Interviewer: The target is the ribosomal N-acetyltransferase YdaF from Pseudomonadota.

Target sequence: MIGSVGLFKWNPGWRCCTLGYELARSRQGQGLMSEALRAALAWGFKHMALNRIEAQVHPDNQASLTLLERLGFKVEGRARQAGFWLGRYQDLVNLSLLREESALAAAV

Starting antibody Fv, heavy chain (HC) and light chain (LC), each numbered sequentially: VH: QVQLVQSGAEVKKPGASVKVSCKGSGYGFAAGIIHWVRQAPGQRLEWIGEIFLIFGFTKYNQKFKGRVTLTVDISASTAYMELSSLRSEDTAVYYCARALYDDEGPIGLAIWGQGTLVTVSS VL: DVVMTQSPLSLPVTPGEPASISCRSSQSLVDINGLTFLNWYLQKPGQSPQLLIYGASNRFSGVPDRFSGSGSGTDFTLKISRVEAEDVGVYYCMQDFYTPDTFGQGTKVEIK

A model of the two together, with the target as the first chain:
């Protein structure tokens, strides 16, 4: 119902990781996913000492792009043919959130 | 999400362990972070630790190093706090509480359980 | 650990009059973005704590507007513009910027 959320590719030395999640189709599930993402970002900044959290989103996935922008992520570019599915190479939008840009950060 | 209901009062002898449960109602229990806080008679509130429910990640107050374990059973919508090697000074009311966050930052501990009295006496 | 110091520890009040509670932290609670990690809780007799104020000055949902918070850095104040009988209990400030989270000693507000 809520979908899934994860923090991947944790590099403690560079203090970064990648945020991944599956956005639910229902409004209730999307609200719960937004709550889980805020908790994950807060945990990552406070307890994992992250400086940078990355995300990749298909350019046509406007719901995820809107959600990540609302959470403070900034678009860094479009990675050409960065993924392969449905029998073809596809572009991905790269986004990031820095500790100093986030309302969810606490002391390291 | 709207209520946290804790297990009942416990009486323990020194050296024993206690496990307090915190059951959430409604959808979205696993979407957040549960904190555990205690209050000894006549004393201030004291933070024990927190658990990020989806991942089971924990952070503990170092005061309780090695004696406290926070866990979750997601399918039962229940978080647990286990405190071992009990001493008389562990006599307290133990609370679970849910942290909330919005677009403007942390909100704090917005939803509290009713508390569980743990009495440690010989 | 960050030490939170409240004053006064006991505050007898007359209903209808204002009340003010001070909280001082041993470390600044303000992050690089200007956000303040200071919360206020009320514990009414026989009840669990309830959140009143977060971020030093934001009222939590359902909290009457007679409650207000202010301050930044290390010095914070909770004000009740007109105390009511239902406001009795122990008030705690709390910081959630540093690990471990820490609370003040509490200020017991009573009707005199």
């Amino acid at each position: 119902m809520i979908g899934s959320v994860g923090l991947f590719k944790w590099n403690p030395g560079w203090r970064c990781c990648t945020l991944g999640y599956e956005l639910a189709r229902s409004r209730q599930g999307q609200g719960l996913m937004s709550e889980a993402l805020r908790a994950a970002l807060a945990w990552g900044f406070k307890h994992m000492a992250l400086n940078r959290i990355e995300a990749q989103v298909h350019p046509d996935n406007q719901a995820s792009l809107t959600l990540l922008e609302r959470l403070g992520f900034k678009v860094e570019g479009r990675a050409r043919q960065a993924g392969f599915w449905l029998g073809r190479y596809q572009d991905l939008v790269n986004l990031s959130l820095l500790r100093e840009e986030s309302a969810l950060a606490a002391a390291v | 999400q709207v209520q946290l209901v804790q297990s009942g009062a416990e009486v323990k002898k020194p050296g024993a362990s206690v496990k307090v449960s915190c059951k959430g109602s409604g959808y979205g229990f696993a979407a957040g972070i549960i904190h555990w806080v205690r209050q000894a008679p006549g004393q201030r509130l004291e933070w024990i630790g927190e658990i990020f429910l989806i991942f089971g990640f924990t952070k503990y107050n170092q005061k309780f190093k090695g004696r406290v374990t926070l866990t979750v059973d997601i399918s039962a919508s229940t978080a647990y706090m286990e405190l071992s090697s009990l001493r008389s000074e562990d006599t307290a009311v133990y609370y679970c509480a849910r942290a909330l966050y919005d677009d403007e930052g942390p909100i704090g501990l917005a939803i509290w359980g009713q508390g569980t009295l743990v009495t440690v006496s010989s | 650990d960050v030490v939170m110091t409240q004053s006064p520890l006991s505050l007898p009040v007359t209903p209808g009059e204002p009340a003010s509670i001070s909280c001082r932290s041993s470390q600044s609670l303000v992050d690089i973005n200007g956000l303040t990690f200071l919360n206020w809780y009320l514990q009414k007799p026989g009840q669990s704590p309830q959140l009143l104020i977060y971020g030093a000055s934001n009222r939590f949902s359902g909290v009457p507007d007679r409650f207000s918070g202010s301050g930044s850095g290390t010095d914070f104040t909770l004000k009740i513009s007109r105390v009511e009988a239902e406001d009795v209990g122990v008030y705690y400030c709390m910081q959630d910027f540093y690990t471990p989270d820490t609370f003040g000693q509490g200020t017991k507000v009573e009707i005199k």

Designer: Every structure and effect on binding described here comes from computation, not experiment.

Interviewer: What does HC Tyr27Glu do in CDR-H1?

Designer: It ranks about level with the start, which remains the incumbent. Tyrosine rests against target Gln28, whereas glutamate hydrogen-bonds to it, apparently an even trade.

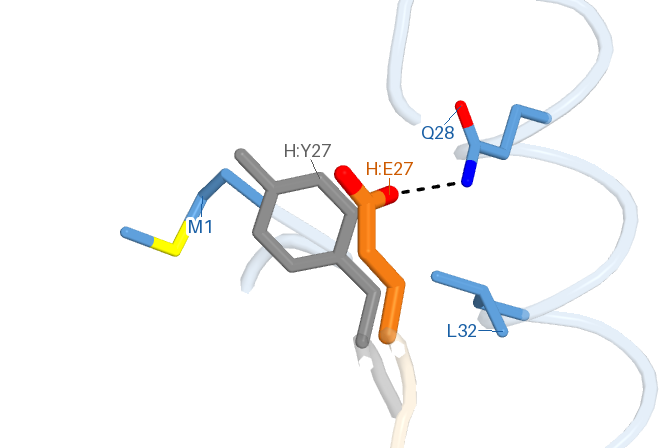
HC Tyr27Glu, with the old side chain gray, the new one orange, and target Met1, Gln28 and Leu32 blue. These views use one predicted model apiece and draw its polar contacts as dashes; the text follows the consensus of the predictions, so the two can differ.

Interviewer: And HC Phe55Tyr, in CDR-H2?

Designer: This variant is predicted to bind more weakly. Phenylalanine lies against Val5 and Gly6 in a target strand, but tyrosine cannot be placed reliably. Its hydroxyl may suit that nonpolar patch poorly, though this is only an inference.

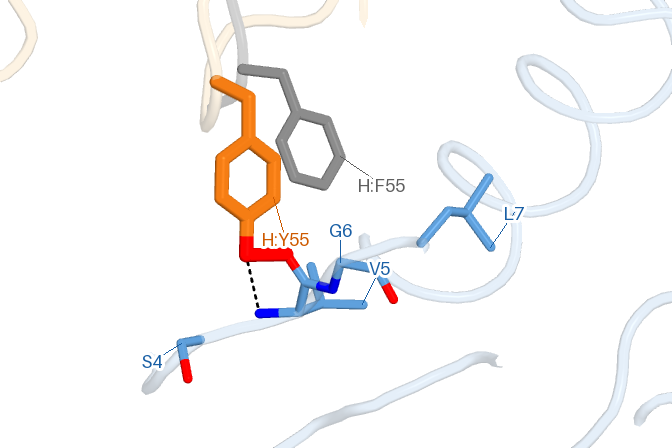
HC Phe55Tyr beside target Ser4, Val5, Gly6 and Leu7.

Interviewer: How does LC Asp31Asn fare in CDR-L1?

Designer: It ranks far higher and becomes the incumbent. Aspartate only grazes target Ala105, while asparagine hydrogen-bonds to its backbone. An amide can donate a hydrogen bond where a charged carboxylate cannot, which probably suits this target loop. Elsewhere, HC Pro106 gains contact with target Leu104.

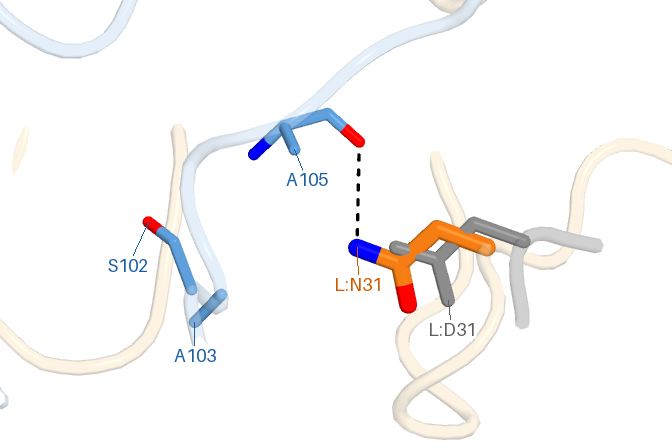
LC Asp31Asn with target Ser102, Ala103 and Ala105.

Interviewer: What about HC Phe52Leu, in CDR-H2?

Designer: Predicted binding is about the same, so phenylalanine stays. Both side chains cover Ala39, Ala40 and Trp43 on a target helix, suggesting that hydrophobic coverage matters more than aromaticity. HC Ala31 also settles against target Ala36.

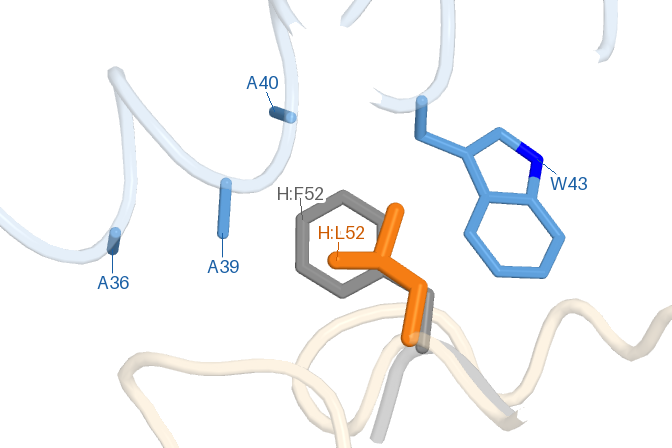
HC Phe52Leu with target Ala36, Ala39, Ala40 and Trp43.

Interviewer: In CDR-L3, what follows from LC Thr99Ile?

Designer: The variant ranks lower than the incumbent. Threonine hardly reaches target Lys46 and His47, whereas isoleucine presses against both. A larger, nonpolar group may be unwelcome beside these polar residues, despite the added contact.

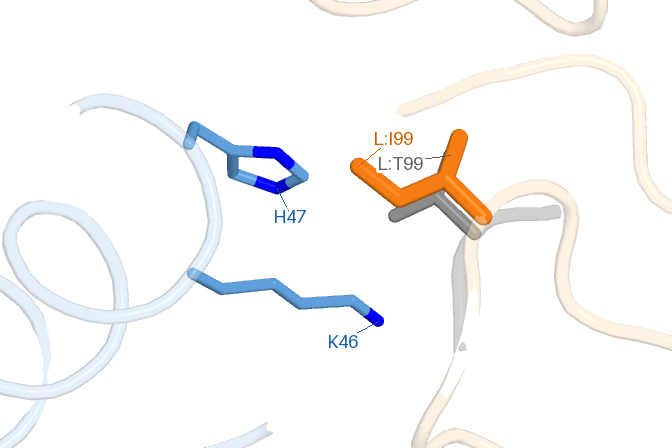
LC Thr99Ile beside target Lys46 and His47.

Interviewer: And HC Gly28Asp, in CDR-H1?

Designer: Weaker binding is predicted. Glycine just brushes target Leu32. Aspartate makes fuller contact there but brings its negative charge near target Glu35, and repulsion plausibly outweighs the gain.

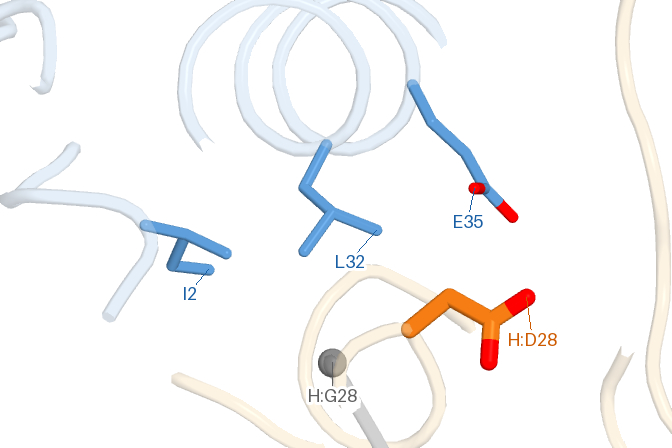
HC Gly28Asp near target Ile2, Leu32 and Glu35.

Interviewer: What does HC Ala31Val do in the same loop?

Designer: It leaves the ranking essentially unchanged and is not kept. The incumbent's alanine skims target Leu32, Glu35, Ala36 and Ala39. Valine sits more closely against Glu35 and Ala36, but filling that space seems to add little.

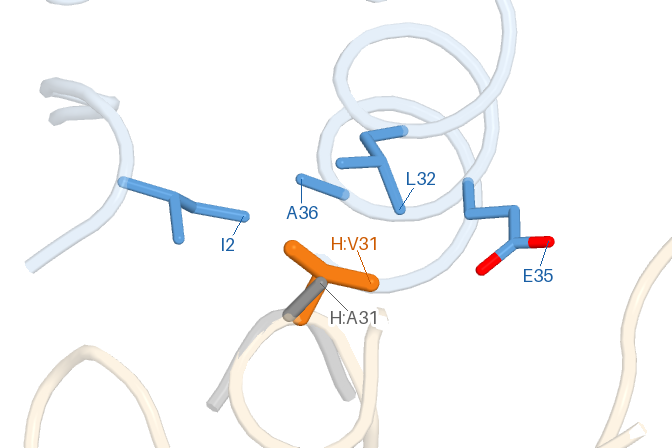
HC Ala31Val with target Ile2, Leu32, Glu35 and Ala36.

Interviewer: How does HC Phe55Ile compare?

Designer: It ranks alongside the incumbent, which stays. Isoleucine holds the contact with target Val5 and gives up Gly6. Taken with the tyrosine variant, this suggests that the position favors a nonpolar side chain, with or without a ring.

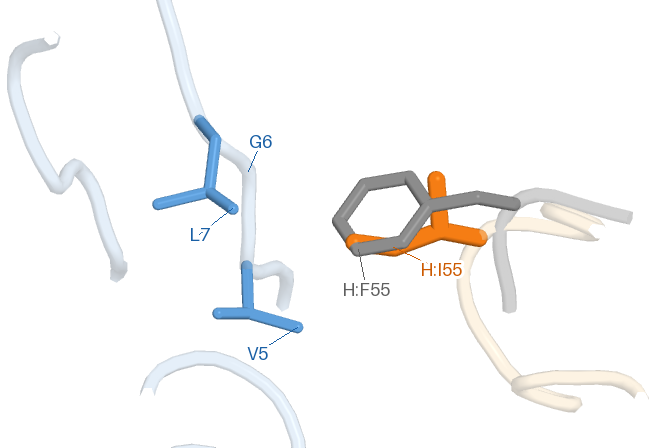
HC Phe55Ile beside target Val5, Gly6 and Leu7.

Interviewer: What happens with HC Asp102Ser, in CDR-H3?

Designer: This variant is predicted to bind more tightly and takes over as incumbent. Both residues make only marginal contact with target Arg38 and Leu104, so the contacts do not explain the gain. Possibly a neutral serine costs less to shield partly from water.

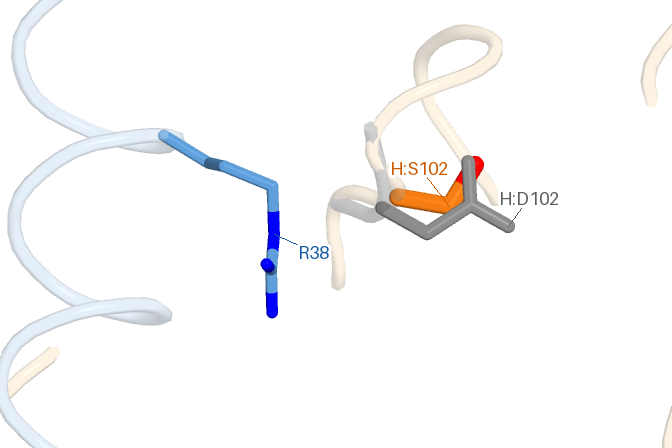
HC Asp102Ser near target Arg38.

Interviewer: And HC Phe57Leu, in CDR-H2?

Designer: The ranking hardly moves, and phenylalanine is retained. Either residue leans on target Trp43, so an aliphatic surface appears to serve about as well as an aromatic one.

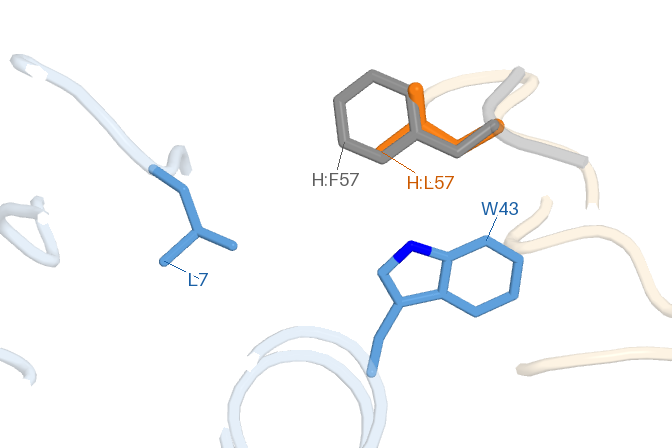
HC Phe57Leu with target Leu7 and Trp43.

Interviewer: Back in CDR-H1, what about HC Tyr27Val?

Designer: No real change in binding is predicted, so the incumbent stands. In its model, tyrosine hydrogen-bonds to the backbone of target Met1 and touches Leu32. Valine lacks that bond but meets target Gln28 and Leu32. Elsewhere, HC Ala31 gains contact with target Ala36, and HC Asp103 loses its salt bridge to target Arg70. These shifts may offset one another.

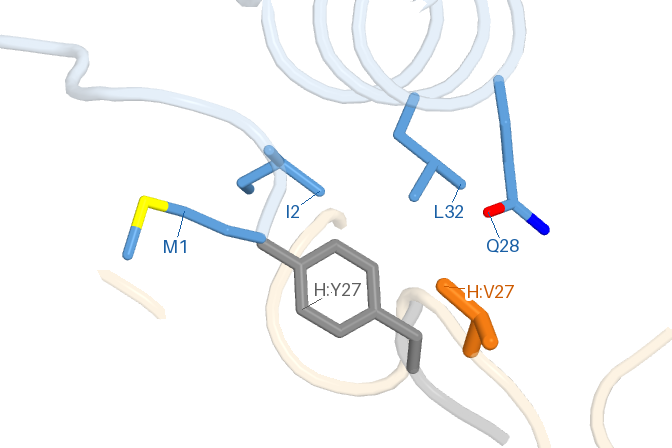
HC Tyr27Val among target Met1, Ile2, Gln28 and Leu32.

Interviewer: And HC Tyr27Trp?

Designer: It too ranks about the same, leaving tyrosine in place. Tryptophan still touches target Leu32 and exchanges the Met1 bond for a hydrogen bond and close contact with target Gln28. This position seems to accept very different side chains.

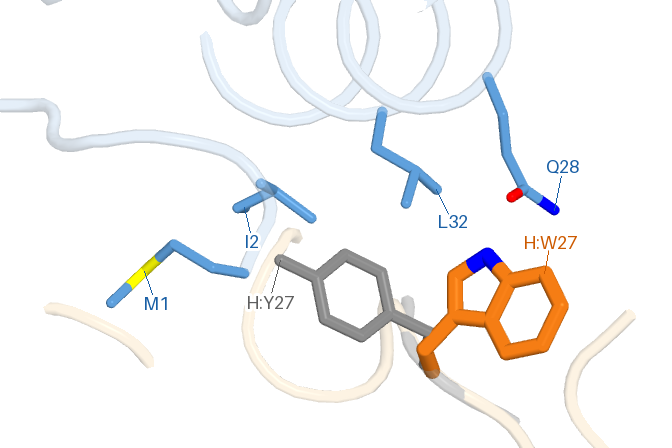
HC Tyr27Trp among target Met1, Ile2, Gln28 and Leu32.

Interviewer: What is the effect of LC Leu35Val, in CDR-L1?

Designer: It ranks higher, making it the new incumbent. Leucine and valine both contact target Ala103, but LC Asn31 now also hydrogen-bonds to the backbone of target Ser102. The shorter side chain may let the loops fit together more closely, helping a neighbor make that bond.

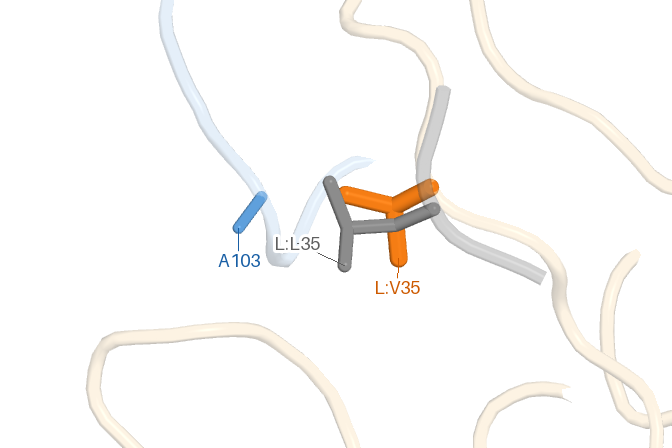
LC Leu35Val beside target Ala103.

Interviewer: How about the nearby substitution LC Asn33Arg?

Designer: Predicted binding stays level, and asparagine remains. It lies against target Glu101, whereas arginine hydrogen-bonds to that residue's backbone and reaches target Ser102 and Ala103. The cost of ordering a long, flexible side chain may cancel the benefit.

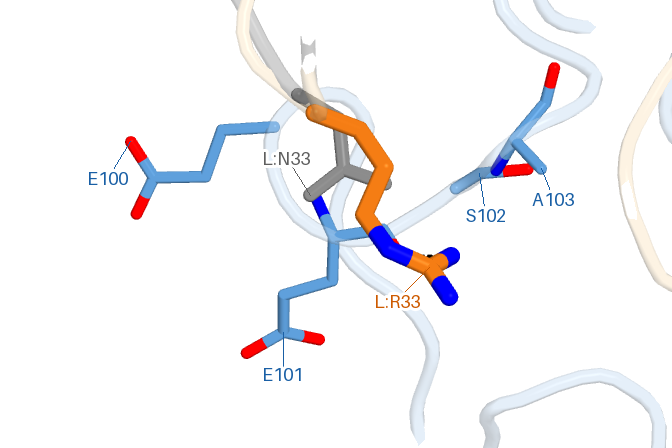
LC Asn33Arg with target Glu100, Glu101, Ser102 and Ala103.

Interviewer: What does HC Ile33Arg do in CDR-H1?

Designer: That variant is predicted to bind far more weakly, so isoleucine stays. Arginine keeps isoleucine's contacts with target Ala39 and Trp43 and adds a hydrogen bond to the Ala39 backbone. However, HC Glu50 loses its packing against target His47, as does HC Lys59 against target Trp43. A bulky, charged group in this hydrophobic patch probably pays for shedding water and disturbs its neighbors.

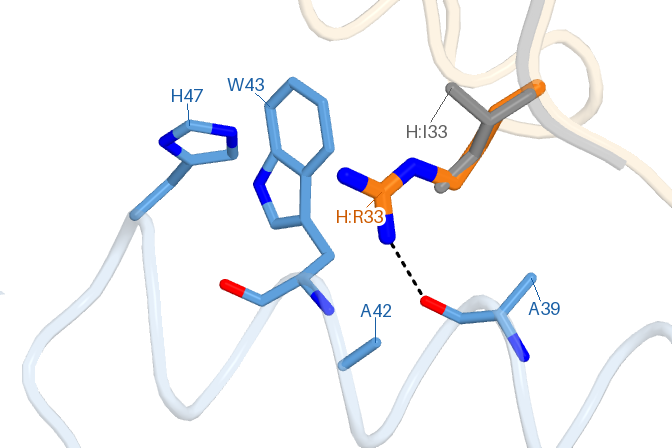
HC Ile33Arg with target Ala39, Ala42, Trp43 and His47.

Interviewer: Which design ranks highest overall?

Designer: The one carrying LC Asp31Asn, HC Asp102Ser and LC Leu35Val. It ranks far higher than the start, and its interface is predicted with confidence.

Its sequence: VH: QVQLVQSGAEVKKPGASVKVSCKGSGYGFAAGIIHWVRQAPGQRLEWIGEIFLIFGFTKYNQKFKGRVTLTVDISASTAYMELSSLRSEDTAVYYCARALYSDEGPIGLAIWGQGTLVTVSS VL: DVVMTQSPLSLPVTPGEPASISCRSSQSLVNINGVTFLNWYLQKPGQSPQLLIYGASNRFSGVPDRFSGSGSGTDFTLKISRVEAEDVGVYYCMQDFYTPDTFGQGTKVEIK

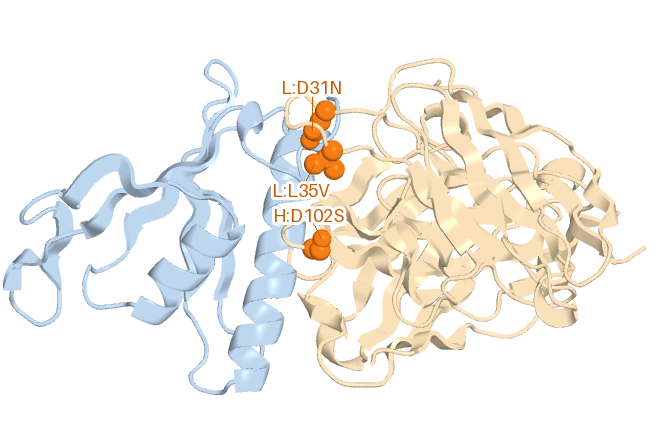
The whole final complex, with the target pale blue, the binder pale orange and side chains that differ from the start as orange spheres.

Interviewer: What does this target want from a binder?

Designer: The predictions favor hydrophobic coverage of the target helix around Ala39 and Trp43, supplied by HC Ile33, Phe52, Phe57 and Tyr101, with HC Ile54 and Phe55 over target Val5. Leucine does about as well at HC 52 or 57, as does isoleucine at HC 55.

Polar partners surround that patch. HC Arg98, HC Asp103 and LC Asp101 form salt bridges with target Glu35, Arg38 and Lys46, respectively, and HC Glu50 hydrogen-bonds to target His47, although no variant tests these positions directly.

Along the target loop from Ser102 to Ala107, the models favor an amide at LC 31 to bond with the backbone and a compact valine at LC 35, while LC Phe37, Phe97 and Tyr98 supply aromatic contacts. Serine is preferred to aspartate at HC 102, and HC 27 is permissive.

The substitutions to avoid, by these predictions, are arginine at HC 33 above all, aspartate at HC 28 near target Glu35, tyrosine at HC 55 and isoleucine at LC 99. Added contact appears to help only where its chemistry suits the surroundings.